User: One arginine on this HxlR-family bacterial transcriptional regulator touches four side chains of the starting minibinder. What are the sequences?

Advisor: The target: MAERKENSTNSVNRKCIVESNDLSYAIDMVGGRWKLLILVNLEKKKLRFNEIRKAMSSITERMLTLQLRELEADGLISRTVYAEVPPRVEYELTEISTELIPIWKKLCAWGARHRKARA

The starting binder, our first template: MSKEEREEREHIEDLFEALKELTKEERKKFRKQLKEAKKTKDSDDRREQIWTVALFALDAVEEREKEQQ

Modelled complex:
């Protein structure tokens, strides 16, 4: 709910609230089924819409379009428009979103270990 | 109707539903650009070009709505 700064409260509760708010923000930015996976596909180079779509066969075009627009609005990807005939559009990570690269690689490593530990 | 043709039609219908908010002038520009995109012979490229025209139309609606706030 509302974020609070209270120095006189239980420090364990205040620490949990601050960490929860920052994690909640991160989840708002890259959470859900598709957003982080879209960013992963853009790690190495700019991609056209069709290249992203083909890399992600289970997402619909409508959903991919909405996800790309949200990611762009949140500053996590940028669009380049090439004014050819017909025009061409490519997407790439923004500088701030490249900071997620080592983070999602650690998430992938953890996922692999957890899957293996449960086998 | 082939699976590819049905999917292309559904794609256009989904995008056009979101584009119902175009003004008359925006719609005229959109239809002109769409007609040009449909000349592309490769079906995969044509699909992406139609998508691109719809994307630009959505941009126009959003920009106009921001200016009205």
């Amino acid at each position: 709910m509302a974020e609070r700064k209270e120095n006189s409260t239980n420090s364990v509760n205040r620490k949990c609230i601050v960490e929860s708010n920052d994690l909640s923000y991160a989840i708002d930015m890259v959470g859900g089924r598709w957003k982080l996976l879209i960013l992963v596909n853009l790690e190495k180079k700019k991609l056209r819409f069709n290249e992203i779509r083909k890399a992600m066969s289970s997402i619909t075009e409508r959903m991919l379009t909405l996800q790309l627009r949200e990611l762009e609005a949140d500053g996590l990807i940028s669009r380049t428009v090439y004014a050819e005939v017909p025009p061409r559009v490519e997407y790439e990570l923004t500088e701030i979103s490249t900071e997620l690269i080592p983070i999602w690689k650690k998430l992938c490593a953890w996922g692999a270990r957890h899957r293996k530990a449960r086998a | 109707m082939s699976k590819e043709e049905r999917e292309e039609r559904e794609h256009i219908e989904d995008l056009f539903e979101a584009l119902k908010e175009l003004t008359k002038e925006e719609r005229k520009k959109f239809r002109k650009q769409l007609k040009e995109a449909k000349k592309t012979k490769d079906s995969d490229d044509r699909r992406e070009q139609i998508w691109t025209v719809a994307l630009f139309a959505l941009d126009a609606v959003e920009e106009r709505e921001k200016e009205q706030q």

That arginine is the target's R69, which meets the binder's third helix. Every structure and binding effect here is a model's prediction, with no assay behind it.

User: What happens with binder mutations D to H at position 44, R to K at 47 and D to T at 59?

Advisor: The mutant is far less likely to bind, by the model, and has no reliable pose. In the template, D44 pairs with target R53 and K54, R47 with target E61, and D59 with target R69 and R79. Removing two acids from such a basic surface may be the cost.

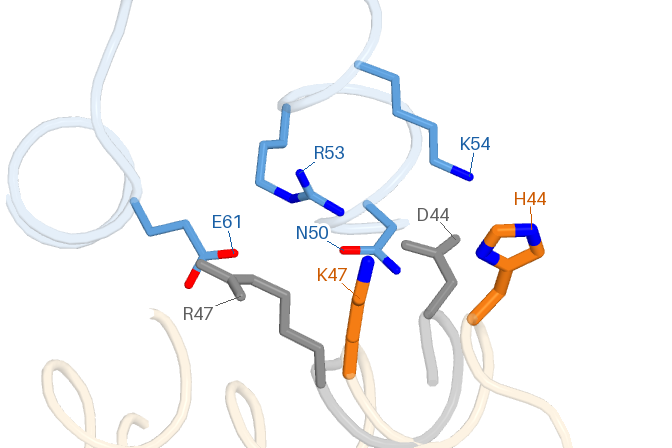
D to H at 44 and R to K at 47, overlaid on the template's pose near target N50, R53, K54 and E61, with old side chains gray, new ones orange and target residues blue. Dashes in these pictures mark polar contacts in a single prediction; only those that persist from model to model count as bonds in the text.

User: H to Y at position 11, L to S at 55, and E to T at 62?

Advisor: Far inferior by the score, with no trustworthy placement. Binder L55 lies against target R69, R79 and V89, a space serine probably cannot fill. But H11's hydrogen bond to target E61 and E62's salt bridge to target R69 are also at stake.

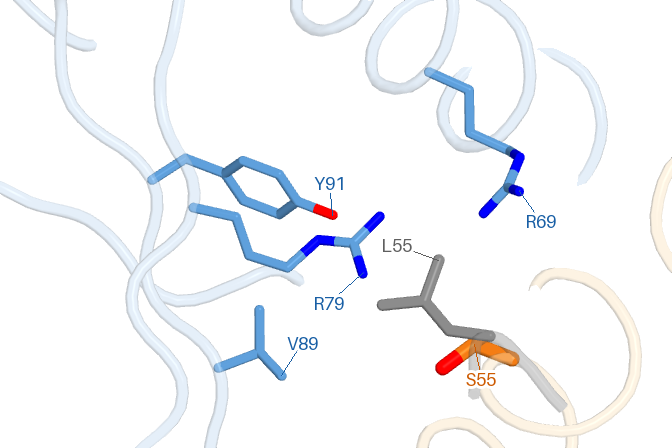
L to S at 55, overlaid on the template's pose near target R69, R79, V89 and Y91.

User: H to T at position 11, A to V at 18, and R to Q at 47?

Advisor: This mutant is predicted to bind much more weakly, and its position is uncertain. Binder A18 has no lasting target contact, while H11 and R47 both engage target E61. Neutral glutamine cannot keep R47's salt bridge, which may matter.

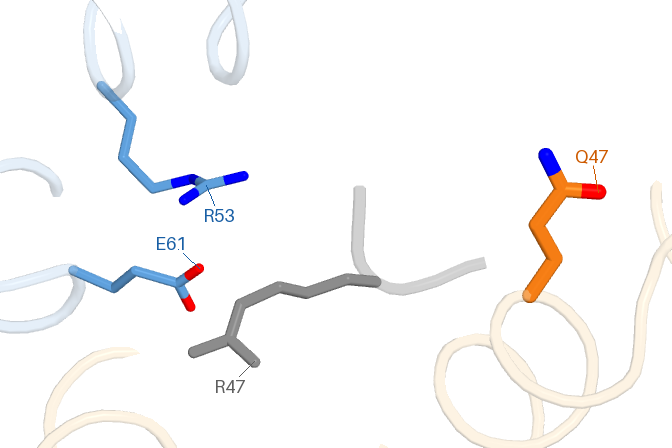
R to Q at 47, overlaid on the template's pose near target R53 and E61.

User: A to E at position 18 and D to E at 44?

Advisor: It is inferior by the score. Binder E18 stays clear of the target. E44 keeps the bonds to target N50 and R53, but merely rests against K54 instead of pairing with it. Binder H11 also leaves target E61, as L15 and F16 meet target R62, so the longer acid may shift the fit.

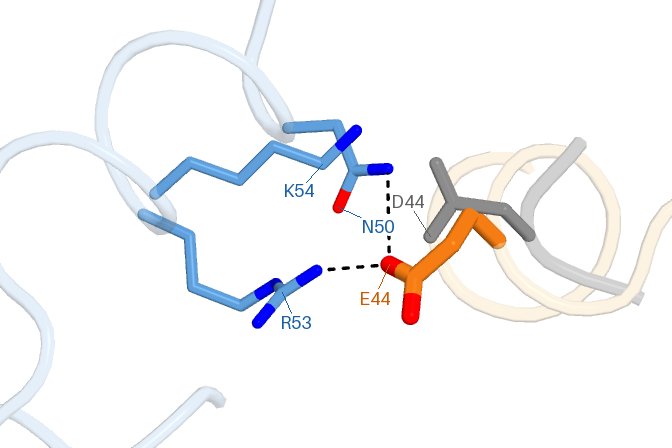
D to E at 44, beside target N50, R53 and K54.

User: H to R at position 11, R to A at 64, and E to K at 65?

Advisor: Predicted binding is about unchanged, so the template stays. Binder R11 replaces a hydrogen bond with a salt bridge to target E61, but D44 loses its bridge to target R53, perhaps offsetting that. Binder positions 64 and 65 make no steady contact before or after.

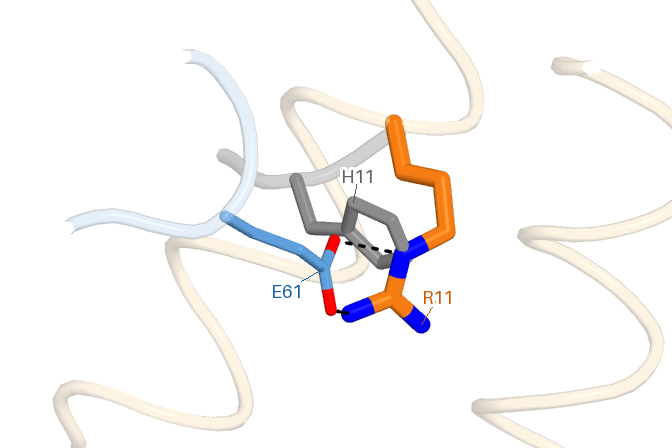
H to R at 11, beside target E61.

User: H to T at position 11, W to H at 51, and V to A at 53?

Advisor: The mutant is roughly level by the score and is not kept. Binder W51 sits against target F49 and Y91 and hydrogen-bonds to T65. Histidine still touches F49 and bonds to both T65 and Y91, so a smaller polar ring seems acceptable. Binder T11 only grazes the target, and position 53 stays off the interface.

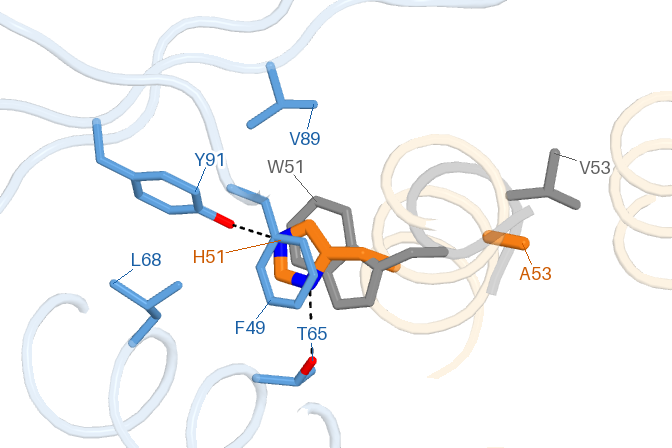
W to H at 51 and V to A at 53, near target F49, T65, L68, V89 and Y91.

User: E to L at position 48, D to E at 59, and E to D at 62?

Advisor: By the model, binding is much less likely, and no dependable pose emerges. Binder E48 pairs with target R48 and accepts hydrogen bonds from the backbone of F49 and N50. Leucine can do neither, making it the likeliest culprit, though the two acids facing target R69 also change length.

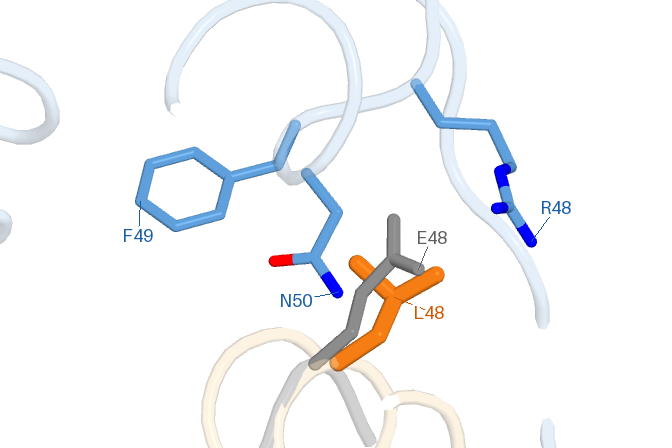
E to L at 48, overlaid on the template's pose near target R48, F49 and N50.

User: H to R at position 11, R to Y at 47, and L to P at 58?

Advisor: Predicted binding is far weaker, with the docking unresolved. Binder R11 was tolerated earlier, which points to the others. Tyrosine gives up R47's salt bridge to target E61, and proline probably distorts the third helix where L58 leans on target R69.

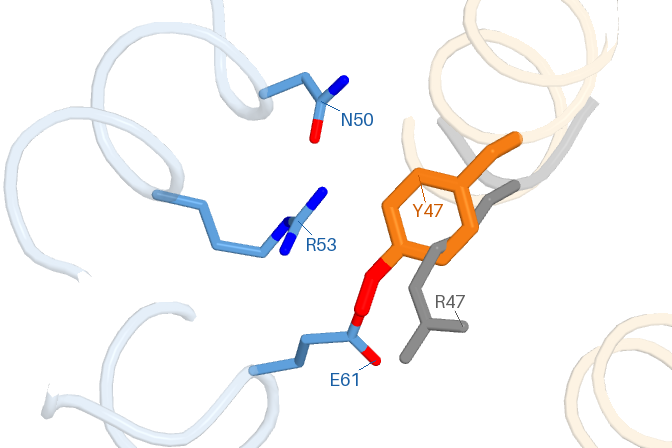
R to Y at 47, near target N50, R53 and E61.

User: D to E at position 44 with R to Y at 47?

Advisor: This pair is far inferior by the score and finds no convincing pose. The earlier mutant with E44 still docked, so suspicion falls on tyrosine, a bulky, uncharged partner for target E61.

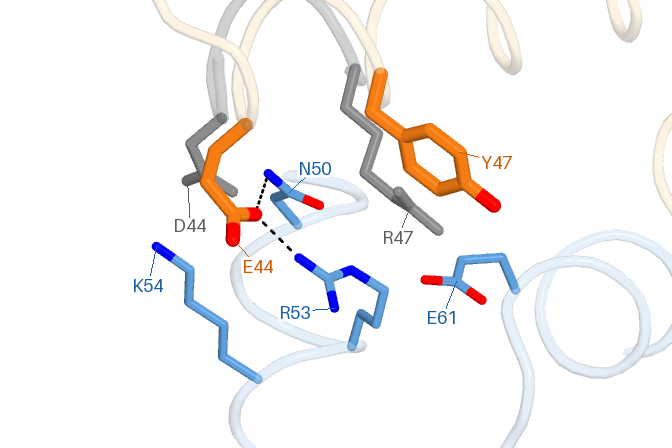
D to E at 44 and R to Y at 47, near target N50, R53, K54 and E61.

User: F to H at position 56, L to F at 58, and D to F at 59?

Advisor: The model makes this mutant far less likely to bind and cannot place it securely. Binder F56 covers the target's nonpolar V81, P87 and V89, which histidine may suit poorly. The two new phenylalanines could crowd target R69, and D59's salt bridges are forfeited.

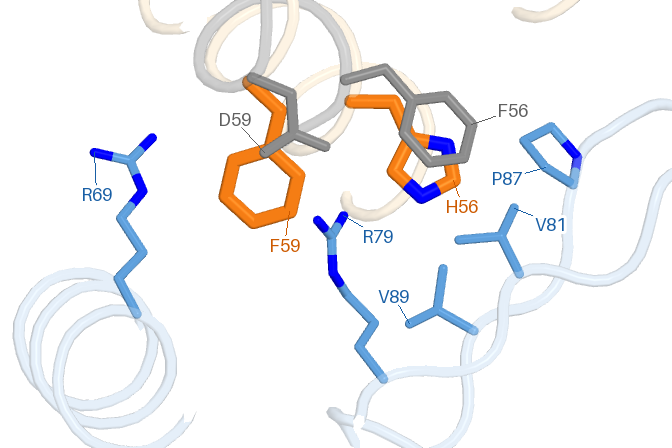
F to H at 56 and D to F at 59, near target R69, R79, V81, P87 and V89.

User: D to N at position 44 and L to I at 55?

Advisor: It is predicted to bind far more weakly, without a settled pose. Asparagine lacks the charge that pairs with target R53 and K54, while isoleucine branches nearer the backbone and may fit differently against target V89. Either could be responsible.

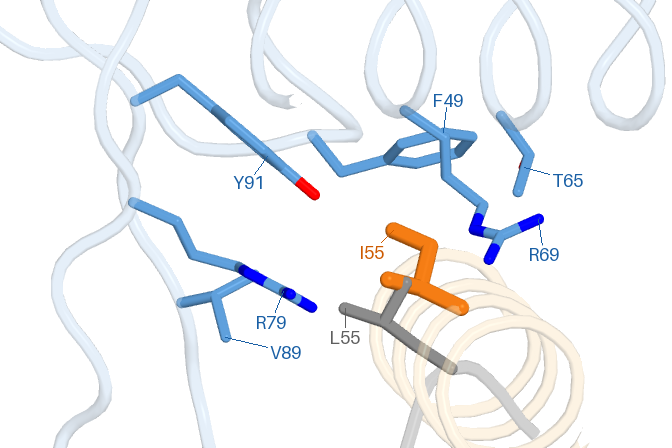
L to I at 55, near target F49, T65, R69, R79, V89 and Y91.

User: D to R at position 14, F to Y at 56, and L to S at 58?

Advisor: The score ranks it far inferior, and its placement is doubtful. Binder D14 hydrogen-bonds with target R62, which an arginine might repel. Tyrosine brings a hydroxyl to the nonpolar patch under F56, and serine offers target R69 less surface than leucine.

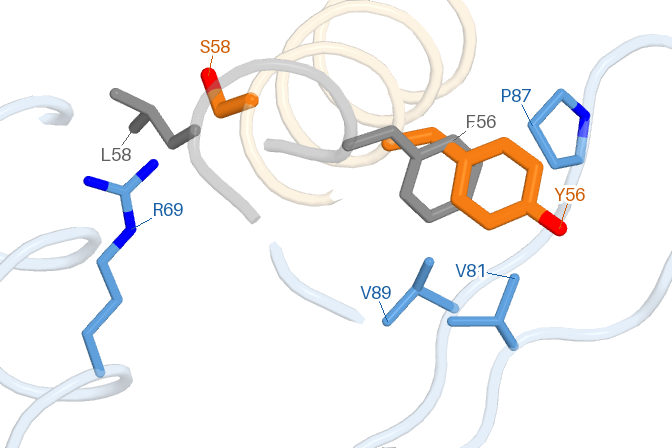
F to Y at 56 and L to S at 58, near target R69, V81, P87 and V89.

User: H to R at position 11, T to L at 52, and D to Q at 59?

Advisor: Binding is much less likely, by the model, with no firm pose. Leucine may sit awkwardly where binder T52 meets target P87, and glutamine cannot form D59's salt bridges. Their effects cannot be separated.

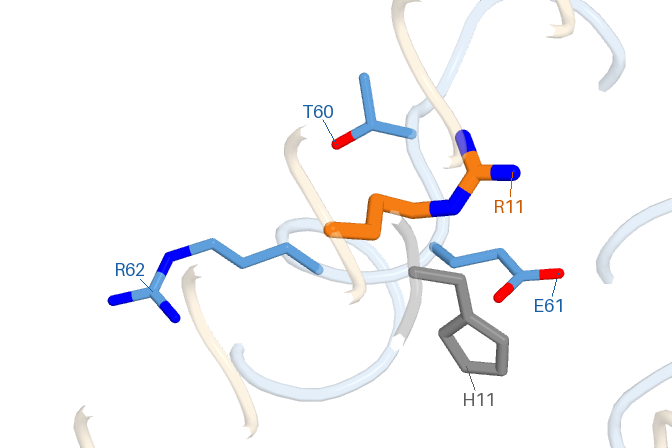
H to R at 11, overlaid on the template's pose near target T60, E61 and R62.

User: Q to D at position 49 and F to Y at 56?

Advisor: Much weaker binding is predicted, again without a reliable pose. Binder Q49 rests on target P86, which a short, charged aspartate may cover poorly. Y56 recurs in a poor mutant, though never alone.

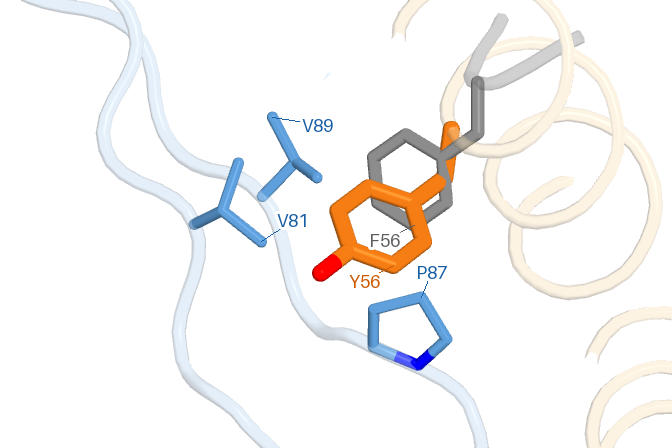
F to Y at 56, near target V81, P87 and V89.

User: T to I at position 52 and D to N at 59?

Advisor: This mutant is predicted to bind far more tightly and becomes the template. Binder I52 keeps target P87 and reaches V89 too. N59 trades two salt bridges for a hydrogen bond to target R69, while binder E7 gains bonds to target R53 and E61. Isoleucine plausibly helps by keeping threonine's branched shape while adding nonpolar surface, but it is not isolated.

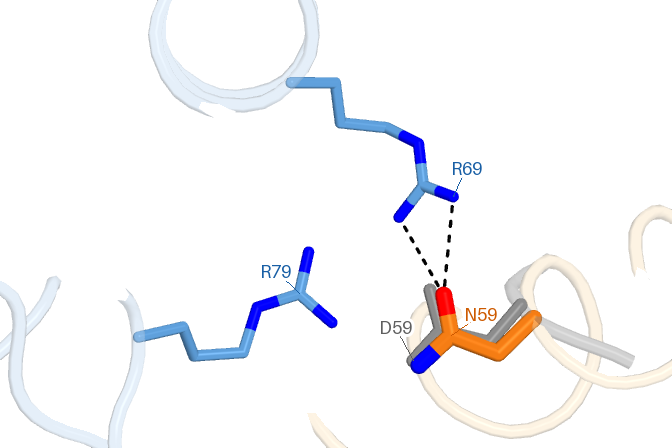
D to N at 59, beside target R69 and R79.

User: H to T at position 11, T to I at 40, and N to D at 59?

Advisor: It is superior by the score and takes over as the template. Binder D59 regains its salt bridges to target R69 and R79, a plausible source of the gain. T11 still hydrogen-bonds to target E61, and loop position 40 has no steady contact either way. Improving with aspartate restored suggests that I52 drove the previous advance.

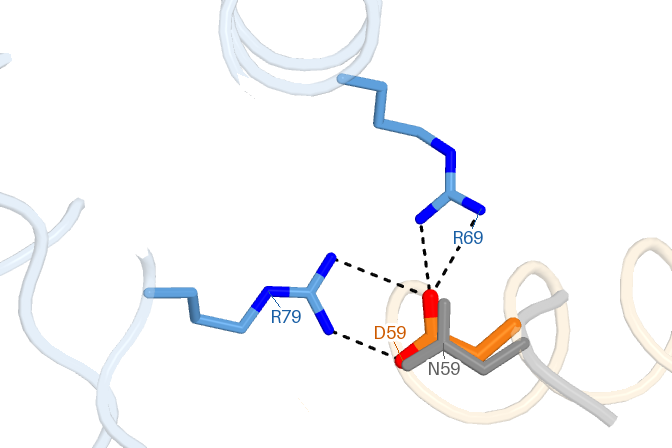
N to D at 59, beside target R69 and R79.

User: K to R at position 3, W to F at 51, and E to D at 62?

Advisor: By the model, it is less likely to bind, so the template stays. Binder F51 touches target F49, T65 and Y91 but cannot hydrogen-bond to T65, as tryptophan and histidine do, which may explain the drop. Binder R3 gains bonds to the target backbone at S57 and I59, and D62 still pairs with target R69, but E7 and T11 lose their hydrogen bonds to target E61.

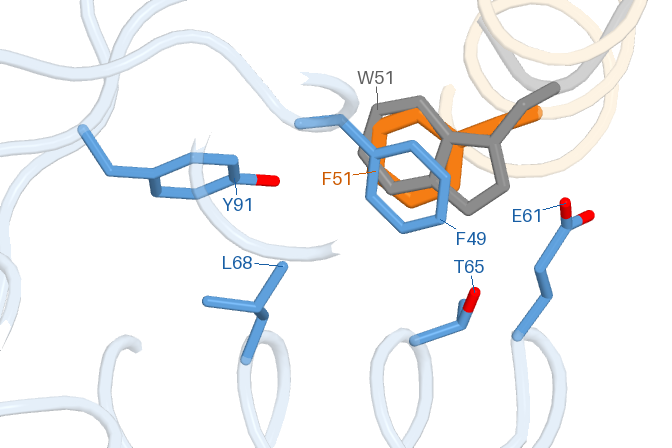
W to F at 51, near target F49, E61, T65, L68 and Y91.

User: Which design is best overall?

Advisor: The template carrying binder T11, I40 and I52, far superior to the start by the score and with a confidently predicted interface: MSKEEREERETIEDLFEALKELTKEERKKFRKQLKEAKKIKDSDDRREQIWIVALFALDAVEEREKEQQ

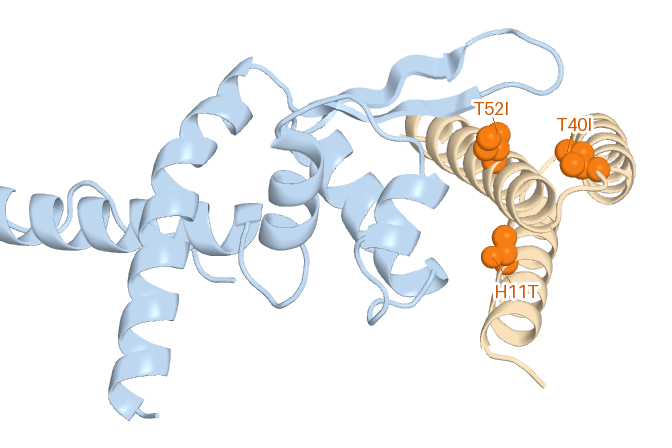
The final complex, with the target pale blue, the binder pale orange and side chains that differ from the start as orange spheres.

User: What does this target want from a binder?

Advisor: The predictions favor a helix with a nonpolar center and charged flanks, though grouped mutations leave individual roles inferred. In the center, binder I52, L55 and F56 cover the target's strands and P87, and position 51 suits a ring that can hydrogen-bond to target T65. Binder acids at 44, 48, 59 and 62 meet target K54, R48, R79 and R69, although asparagine is tolerated at 59. Binder R47 pairs with target E61, while position 11 accepts several polar side chains. The predictions discourage replacing R47, removing the charge at 44 or 48, adding polar groups at 55 or 56, and putting proline in that helix.